The target is a DUF3090 family protein from Chloroflexota, and the sequence used here may be just one domain of it. The binding site is a pair of helices with exposed hydrophobic side chains, bordered by charged and polar residues. The binder is an 83-residue minibinder.

Target sequence: MNNYYVRNIENIECVSIGSPGNRTFFLSLTNFNKVQEETRNESKIKIWLEKEQLVSLYLLLKSPEETQDKIEDNFIENFGVFNLEVKGTDFSLDSDSKTCKLIFLSEEINEENILIKIYIYLDKLQAENLGDKIIKVCESGRKKCPLCHLPKNLDGTCDGSPCFKKNGHINLN

Starting binder: QSDAERRFRRFFRALRRFLRKNKDQFKSMEDLFDFIQFILSLLFDDEDDDSFSYPDLNSIFQEFFGFDPEDFTLEDLLYLIDN

Predicted complex (target, then binder):
């Protein structure tokens, strides 16, 4: 198990590749663990995740578990500049009044037996913004009606018809 | 698949936990169903030919929560989600 620690992160993106129904997703973390007076560095992490993992992460970010223990986030040590590309297998989130600690269990992208654990320290605003980015990317495919799940056209119809589940009624009006 | 089953089980556990922690935000059955439908719709993208059909919401509720939403009030559903 190789442990990596990420703090003072400047850039977190959620990215999708491909067409609707066949998209793959990753989180991109760049420019983290900067030392004093460093404006940027070449640090980079790419974490590949399935869509249901991303939606699960969104739910945790919007309502994180509060821990009684203080989350330590003022490390003296420099955790270094590193580059990783991994497949996320599991994750967890703990928070206190100011810090969210996001932990990924992962495998190196080309070596399934190389286990990598990534600790990511975010403030509350960063965690909220990450959740917003995730949900925006996940819903960026063709828009679906939240009631009937049919594709919603620009004219407000659900796949060409009025929404049959609106207000609990089936109708053609 | 054991791995896909594990990921969906974790997803539904996360959804149930969120609903339990935020139950006061749901003031009607419509509010609860709208949120659940929104979250579930994120898992099912459009197919290229639009022939893909979504799983029936009642079937999903029955499989993962053990209830038929047509038979329950909002308070009943929140109770089942809590347990």
């Amino acid at each position: 198990m190789n442990n990596y620690y990420v703090r003072n992160i400047e850039n977190i993106e959620c990215v999708s590749i491909g067409s609707p129904g066949n998209r793959t997703f990753f989180l991109s973390l760049t420019n983290f663990n900067k030392v004093q007076e460093e404006t940027r560095n070449e640090s980079k992490i790419k974490i590949w995740l399935e869509k249901e993992q991303l939606v699960s992460l969104y739910l945790l970010l919007k309502s994180p578990e509060e821990t009684q223990d203080k989350i330590e986030d003022n490390f003296i040590e420099n955790f270094g500049v590193f580059n990783l590309e991994v497949k996320g297998t599991d994750f967890s989130l703990d928070s206190d009044s100011k810090t969210c600690k996001l932990i990924f269990l992962s495998e190196e992208i080309n070596e399934e037996n190389i286990l990598i654990k990534i600790y990511i320290y975010l403030d509350k605003l960063q965690a909220e913004n990450l959740g917003d980015k995730i949900i925006k990317v996940c819903e960026s495919g063709r828009k679906k009606c939240p009631l009937c799940h049919l594709p919603k056209n620009l004219d407000g119809t659900c796949d060409g018809s009025p929404c049959f589940k609106k207000n609990g009624h089936i109708n053609l009006n | 698949q054991s791995d896909a089953e594990r990921r969906f089980r974790r997803f539904f556990r996360a959804l149930r936990r969120f609903l339990r922690k935020n139950k006061d935000q749901f003031k009607s059955m419509e509010d609860l169903f709208d949120f659940i439908q929104f979250i579930l719709s994120l898992l099912f993208d459009d197919e290229d030919d639009d022939s893909f059909s979504y799983p029936d919401l009642n079937s999903i509720f029955q499989e993962f929560f053990g209830f038929d939403p047509e038979d329950f009030t909002l308070e009943d559903l929140l109770y089942l989600i809590d347990n």

Every structure and binding outcome here is computed, and none has been measured. Each candidate makes swaps in the binder and is compared with the baseline, the best design so far.

## Arg17, Lys21 and Leu42

In the binder, Arg17 forms a salt bridge with target Glu65, and Lys21 hydrogen-bonds to the backbone of target Ser63 and Pro64. Binder Leu42 rests on target Ile135, Cys138 and Glu139. Do R17K, K21H and L42Y make the binder less sticky?

Yes, it is predicted to be much less sticky, with no reliable pose. Tyrosine may be too bulky for the leucine's place, but the three swaps cannot be separated.

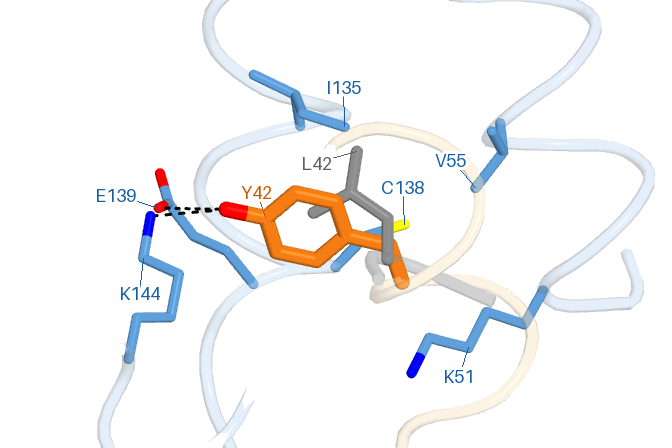
L42Y is shown near target Ile135, Cys138 and Glu139, with the old side chain gray, the new one orange and target residues blue. Dashes in these pictures mark polar contacts in a single prediction; only those that persist from model to model count as bonds in the text.

## Leu15, Ser41 and Asp50

Binder Leu15 lies against target Leu59, while binder Ser41 and Asp50 make no lasting contact. If the budget covers only improvements, does L15Y with S41A and D50A qualify?

It doesn't; predicted binding falls sharply, and the pose is uncertain. L15Y is the natural suspect, since it alone alters an established contact.

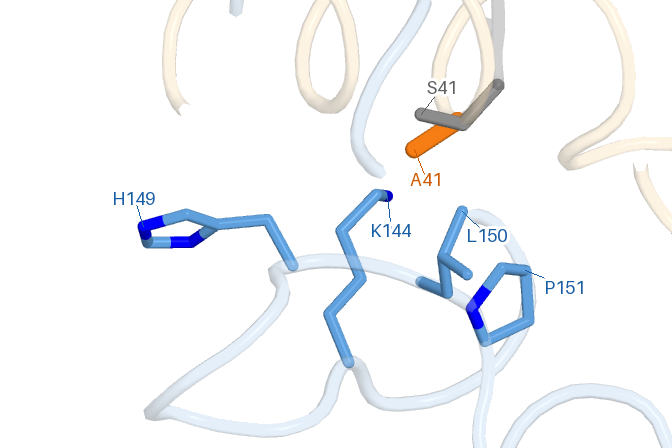
S41A is shown with target Lys144, His149, Leu150 and Pro151.

## Arg10, Phe18 and Asp46

Binder Arg10 pairs with target Asp90, binder Phe18 covers target Leu59 and Ser63, and binder Asp46 hydrogen-bonds to the backbone of target Arg142. What is the expected effect of R10Y, F18I and D46E?

They are expected to diminish binding. The pose shifts: Tyr10 meets target Ser56, Leu60 and Phe91, Ile18 keeps the phenylalanine's partners, and Glu46 reaches target Gly141 and Lys143. These contacts apparently fail to repay the loss of the salt bridge and of binder Leu15's contact with target Leu59.

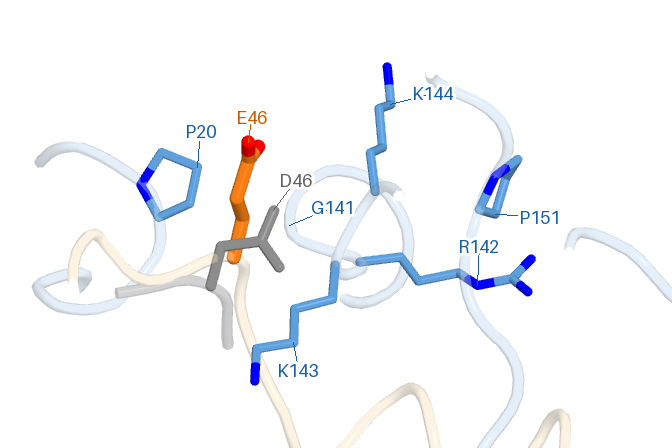
D46E is shown near target Gly141, Arg142 and Lys143.

## Arg17

Suppose R17L replaces the binder arginine that pairs with target Glu65. What happens to binding?

Little change is predicted. Leu17 only grazes Glu65, while binder Asp46 gains a salt bridge with target Arg23. The original charge pair seems dispensable, perhaps because it sits at the rim, where water competes for both partners.

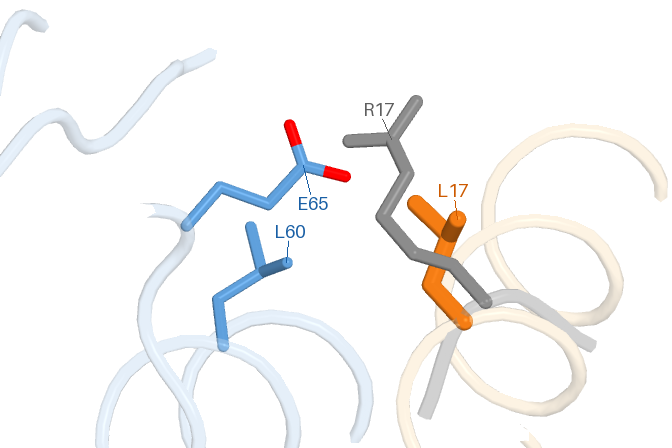
R17L is shown with target Leu60 and Glu65.

## Leu42

Besides resting on target Ile135, Cys138 and Glu139, binder Leu42 hydrogen-bonds through its backbone to target Lys51. Does L42E make the binder less sticky?

Yes, the prediction is less sticky. Glu42 forms a salt bridge with Lys51 but leaves the other three residues, and the pose moves. The new charge pair probably cannot replace the leucine's hydrophobic packing.

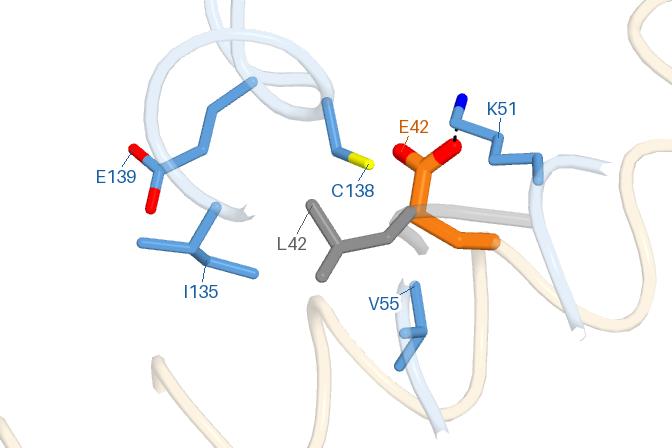
L42E is shown with target Lys51, Val55, Ile135, Cys138 and Glu139.

## Ala14, Leu15 and Asp48

Binder Ala14 just brushes target Ser56 and Leu59, binder Leu15 sits on that same leucine, and binder Asp48 has no steady partner. Does A14V with L15Q and D48Y qualify as an improvement?

It doesn't; computed binding goes down, and no clear pose emerges. Both candidates that replace Leu15 lose ground, suggesting that leucine suits this hydrophobic spot, though neither tests it alone.

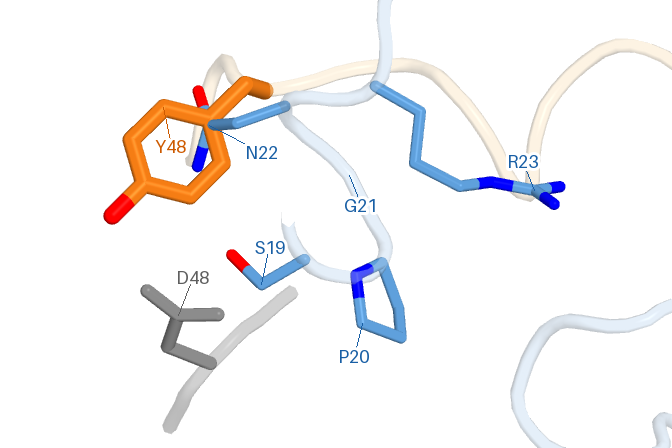
D48Y is shown near target Pro20, Gly21 and Asn22, with the variant laid onto the earlier design's pose.

## Leu42, Asp46 and Asp48

Binder Leu42 contacts the target helix bearing Ile135, binder Asp46 touches target Arg142, and binder Asp48 has no regular contact. What effect is expected from L42Y, D46Y and D48T?

Binding is expected to weaken, and the binder cannot be placed with confidence. Tyrosine at 42 again accompanies a decline, but removing two acids near a basic stretch of the target could also matter.

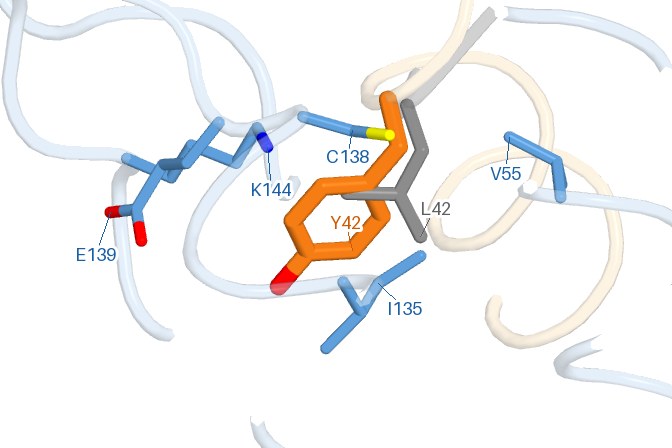
L42Y is shown with target Val55, Ile135, Cys138, Glu139 and Lys144.

## Phe8, Phe18 and Asp34

Binder Phe8 skims target Glu52, binder Phe18 lies over target Leu59 and Ser63, and binder Asp34 has no steady contact. Suppose F8N, F18W and D34E are introduced. What follows?

Predicted binding weakens greatly, with no dependable pose. Tryptophan may fit poorly at 18, or losing Phe8 may disturb the binder's own packing.

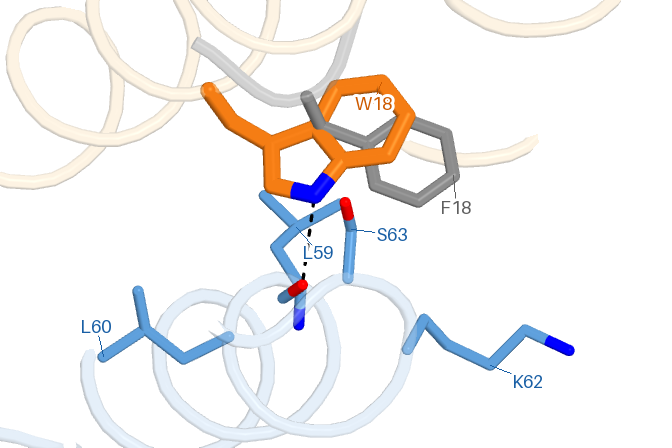
F18W is shown with target Leu59, Leu60, Lys62 and Ser63.

## Phe11

Binder Phe11 presses against target Val55. Is the binder less sticky with F11Q?

Yes, it is modelled as less sticky, and the pose becomes uncertain. This lone swap shows that the position matters, probably because a polar amide is a poor substitute for an aromatic ring against valine.

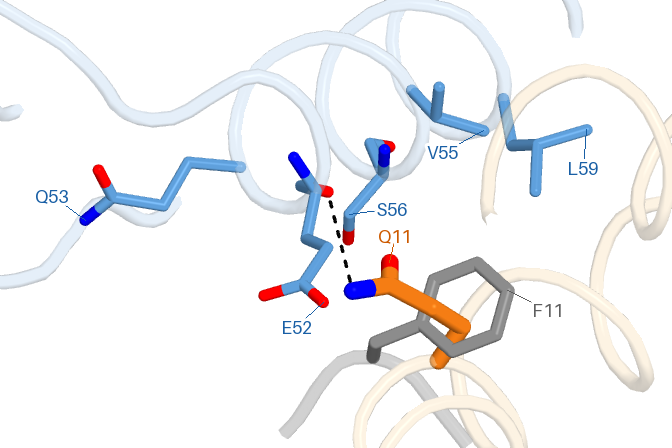
F11Q is shown near target Glu52, Val55, Ser56 and Leu59.

## Phe18, Glu30 and Tyr54

Of binder Phe18, Glu30 and Tyr54, only the first has steady target partners, Leu59 and Ser63. Would F18G with E30Q and Y54R earn a place in a budget reserved for improvements?

It wouldn't; predicted binding drops steeply, leaving no trustworthy pose. Glycine removes the contacting ring and tends to loosen helices, making F18G a plausible, unproven cause.

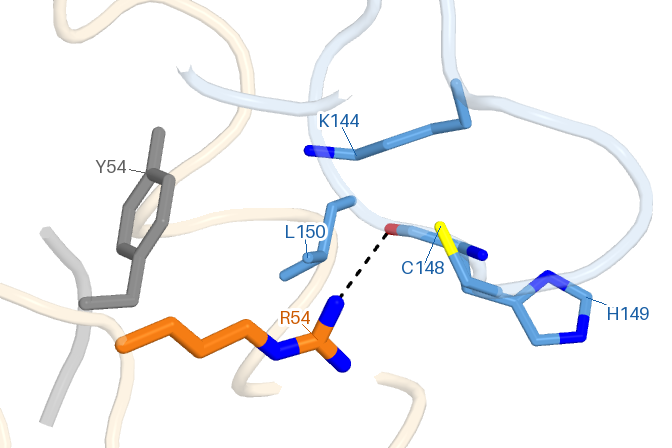
Y54R is shown with target Lys144, Cys148, His149 and Leu150.

## Lys21

Binder Lys21 donates hydrogen bonds to the backbone of target Ser63 and Pro64. What is the expected effect of K21R?

Essentially none is expected. Arg21 bonds to Ser63 and the Pro64 backbone, so either long, basic side chain seems able to do this job. Binder Asp46 gains salt bridges with target Arg23 and Lys51, without evident benefit.

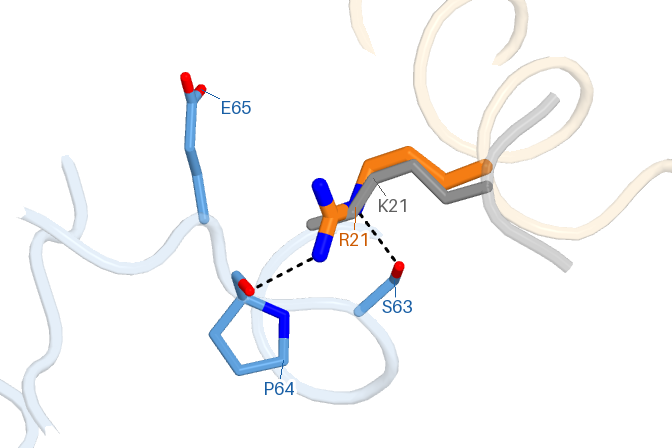
K21R is shown with target Ser63, Pro64 and Glu65.

## Phe18, Ile39, Leu43 and Asp46

Binder Phe18 covers target Leu59 and Ser63, and binder Ile39 grazes target Val55, Tyr58 and Leu59. Binder Leu43 meets target Glu52 and Val55, while binder Asp46 touches target Arg142. Suppose F18K, I39M, L43Y and D46I go in together. How does binding respond?

It is predicted to weaken severely, and no convincing pose remains. A charge beside Leu59 or extra bulk beside Val55 could each be responsible.

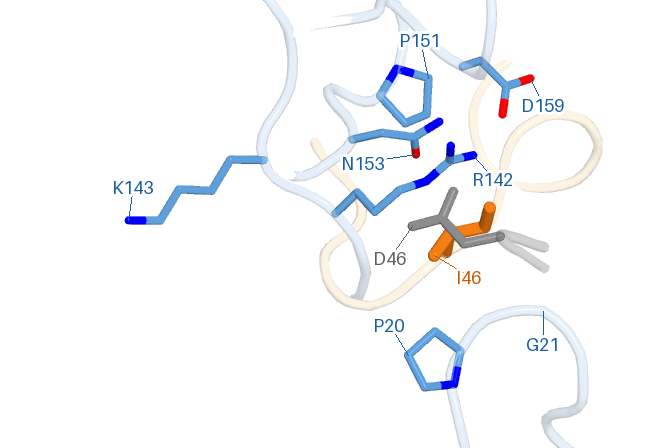
D46I is shown near target Gly21, Arg142 and Lys143.

## Tyr54

Binder Tyr54, in the third helix, makes no lasting target contact. Does Y54S leave the binder less sticky?

No, it is predicted to be stickier, and this candidate becomes the baseline. Ser54 has no steady partner either. Binder Leu43 gains contact with target Lys51 and binder Asp45 leaves target Gly21, but these small changes do not explain the gain.

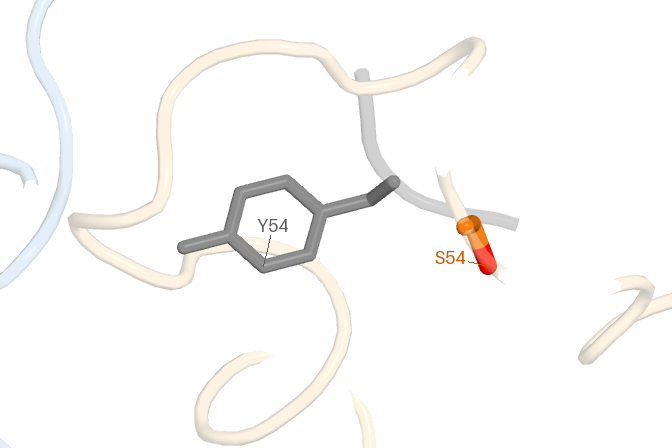
Y54S is shown with the old binder laid onto the new pose and no target residue close enough to draw.

## Ala14, Leu43 and Asp45

In the new baseline, binder Ala14 barely reaches target Ser56 and Leu59, and binder Leu43 contacts target Lys51, Glu52 and Val55. Binder Asp45 skims several target residues, including Lys51 and Arg142. Does A14I with L43V and D45Y qualify as an improvement?

It qualifies; predicted binding rises, and all three swaps join Y54S in the baseline. In a shifted pose, Ile14 packs against target Ser56, Leu59 and Leu60. Val43 keeps Glu52 and Val55, while Tyr45 only brushes Lys51. Isoleucine plausibly fills space that alanine leaves empty, though its contribution is not isolated.

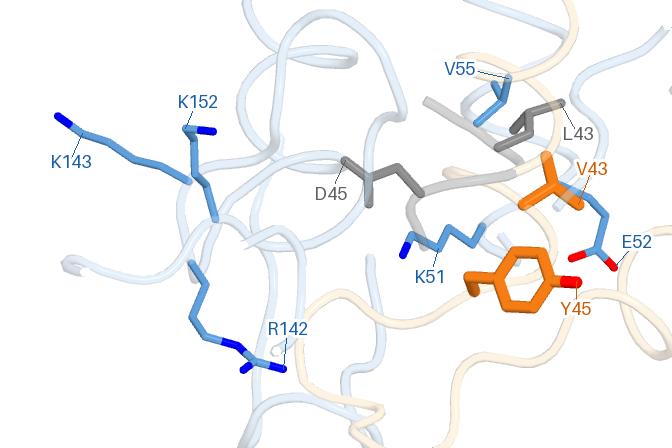
L43V and D45Y are shown near target Lys51, Glu52, Val55, Arg142 and Lys143.

## Lys21, Phe33, Pro69 and Leu74

Binder Lys21 bonds to target Ser63 and Pro64. Binder Phe33 rests on target Ile170 and Leu172, which binder Pro69 grazes, and binder Leu74 has no steady partner. What is expected from K21R, F33R, P69M and L74A?

They are expected to enhance binding, and all four are carried forward. The pose shifts, with Arg33 forming a salt bridge to target Asp155, Met69 meeting target Leu154, and binder Gln37 bonding to the Asp155 backbone. Arg21 keeps the lysine's partners and adds target Glu65, while Ala74 remains out of contact. Since K21R alone was neutral earlier, the new hold on Leu154 and Asp155 is the likelier explanation.

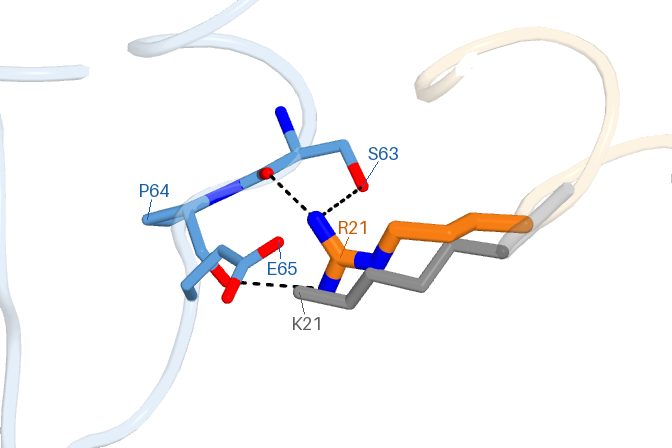
K21R is shown beside target Ser63, Pro64 and Glu65.

## Ala4

Binder Ala4, early in the first helix, has no regular target contact. Suppose A4L is introduced. What happens?

The prediction hardly changes, so the baseline stays. Leu4 also finds no steady partner, and its extra hydrophobic surface presumably goes unused.

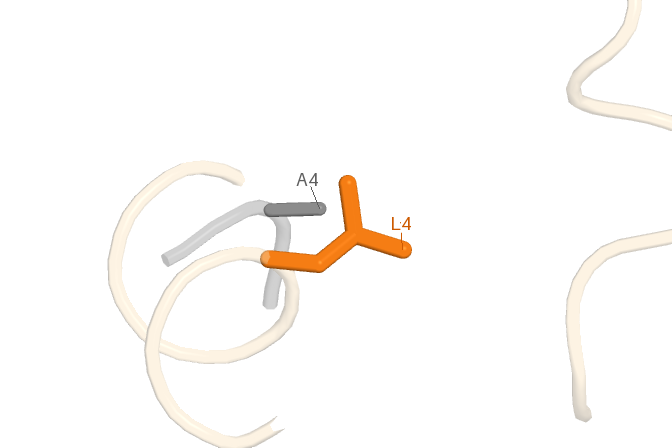
A4L is shown with no target residue close enough to draw.

## The resulting design

The best design carries A14I, K21R, F33R, L43V, D45Y, Y54S, P69M and L74A. It is predicted to bind far better than the start, with a confidently modelled interface.

Final binder: QSDAERRFRRFFRILRRFLRRNKDQFKSMEDLRDFIQFILSLVFYDEDDDSFSSPDLNSIFQEFFGFDMEDFTAEDLLYLIDN

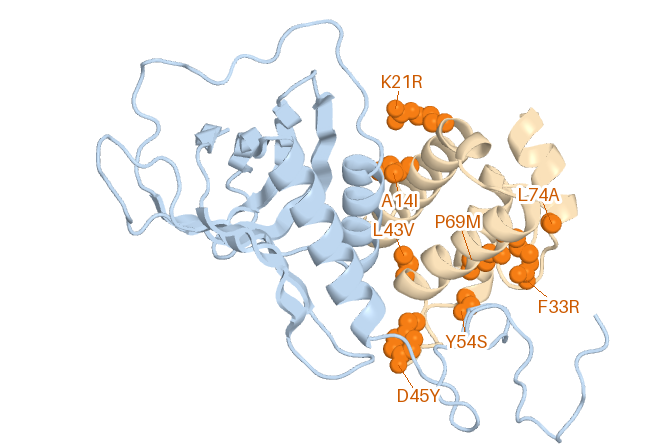
The whole final complex is shown with the target pale blue, the binder pale orange and side chains that differ from the start as orange spheres.

## What the target wants

The predictions favor hydrophobic cover for target Val55, Leu59, Leu60 and Ile135. Single swaps support binder Phe11 against Val55 and Leu42 against Ile135 and Cys138. Combined swaps suggest keeping Leu15 and Phe18 on Leu59, with isoleucine at 14 and valine at 43. Binder Phe38 and Ile39 complete this surface.

Around it, the favored design uses complementary charges: binder Arg7, Arg10 and Arg33 pair with target Glu52, Asp90 and Asp155, and binder Asp46 with target Lys51. Binder Met69 adds nonpolar contact with target Leu154. Lysine or arginine serves at binder position 21, and the charge at 17 appears optional. Serine is preferred to tyrosine at 54 for reasons the contacts leave unclear.

The predictions argue against glutamine at binder position 11 and glutamate at 42, even when the latter brings a salt bridge. Less certainly, they disfavor tyrosine at 42 and the replacements tried for Leu15 and Phe18.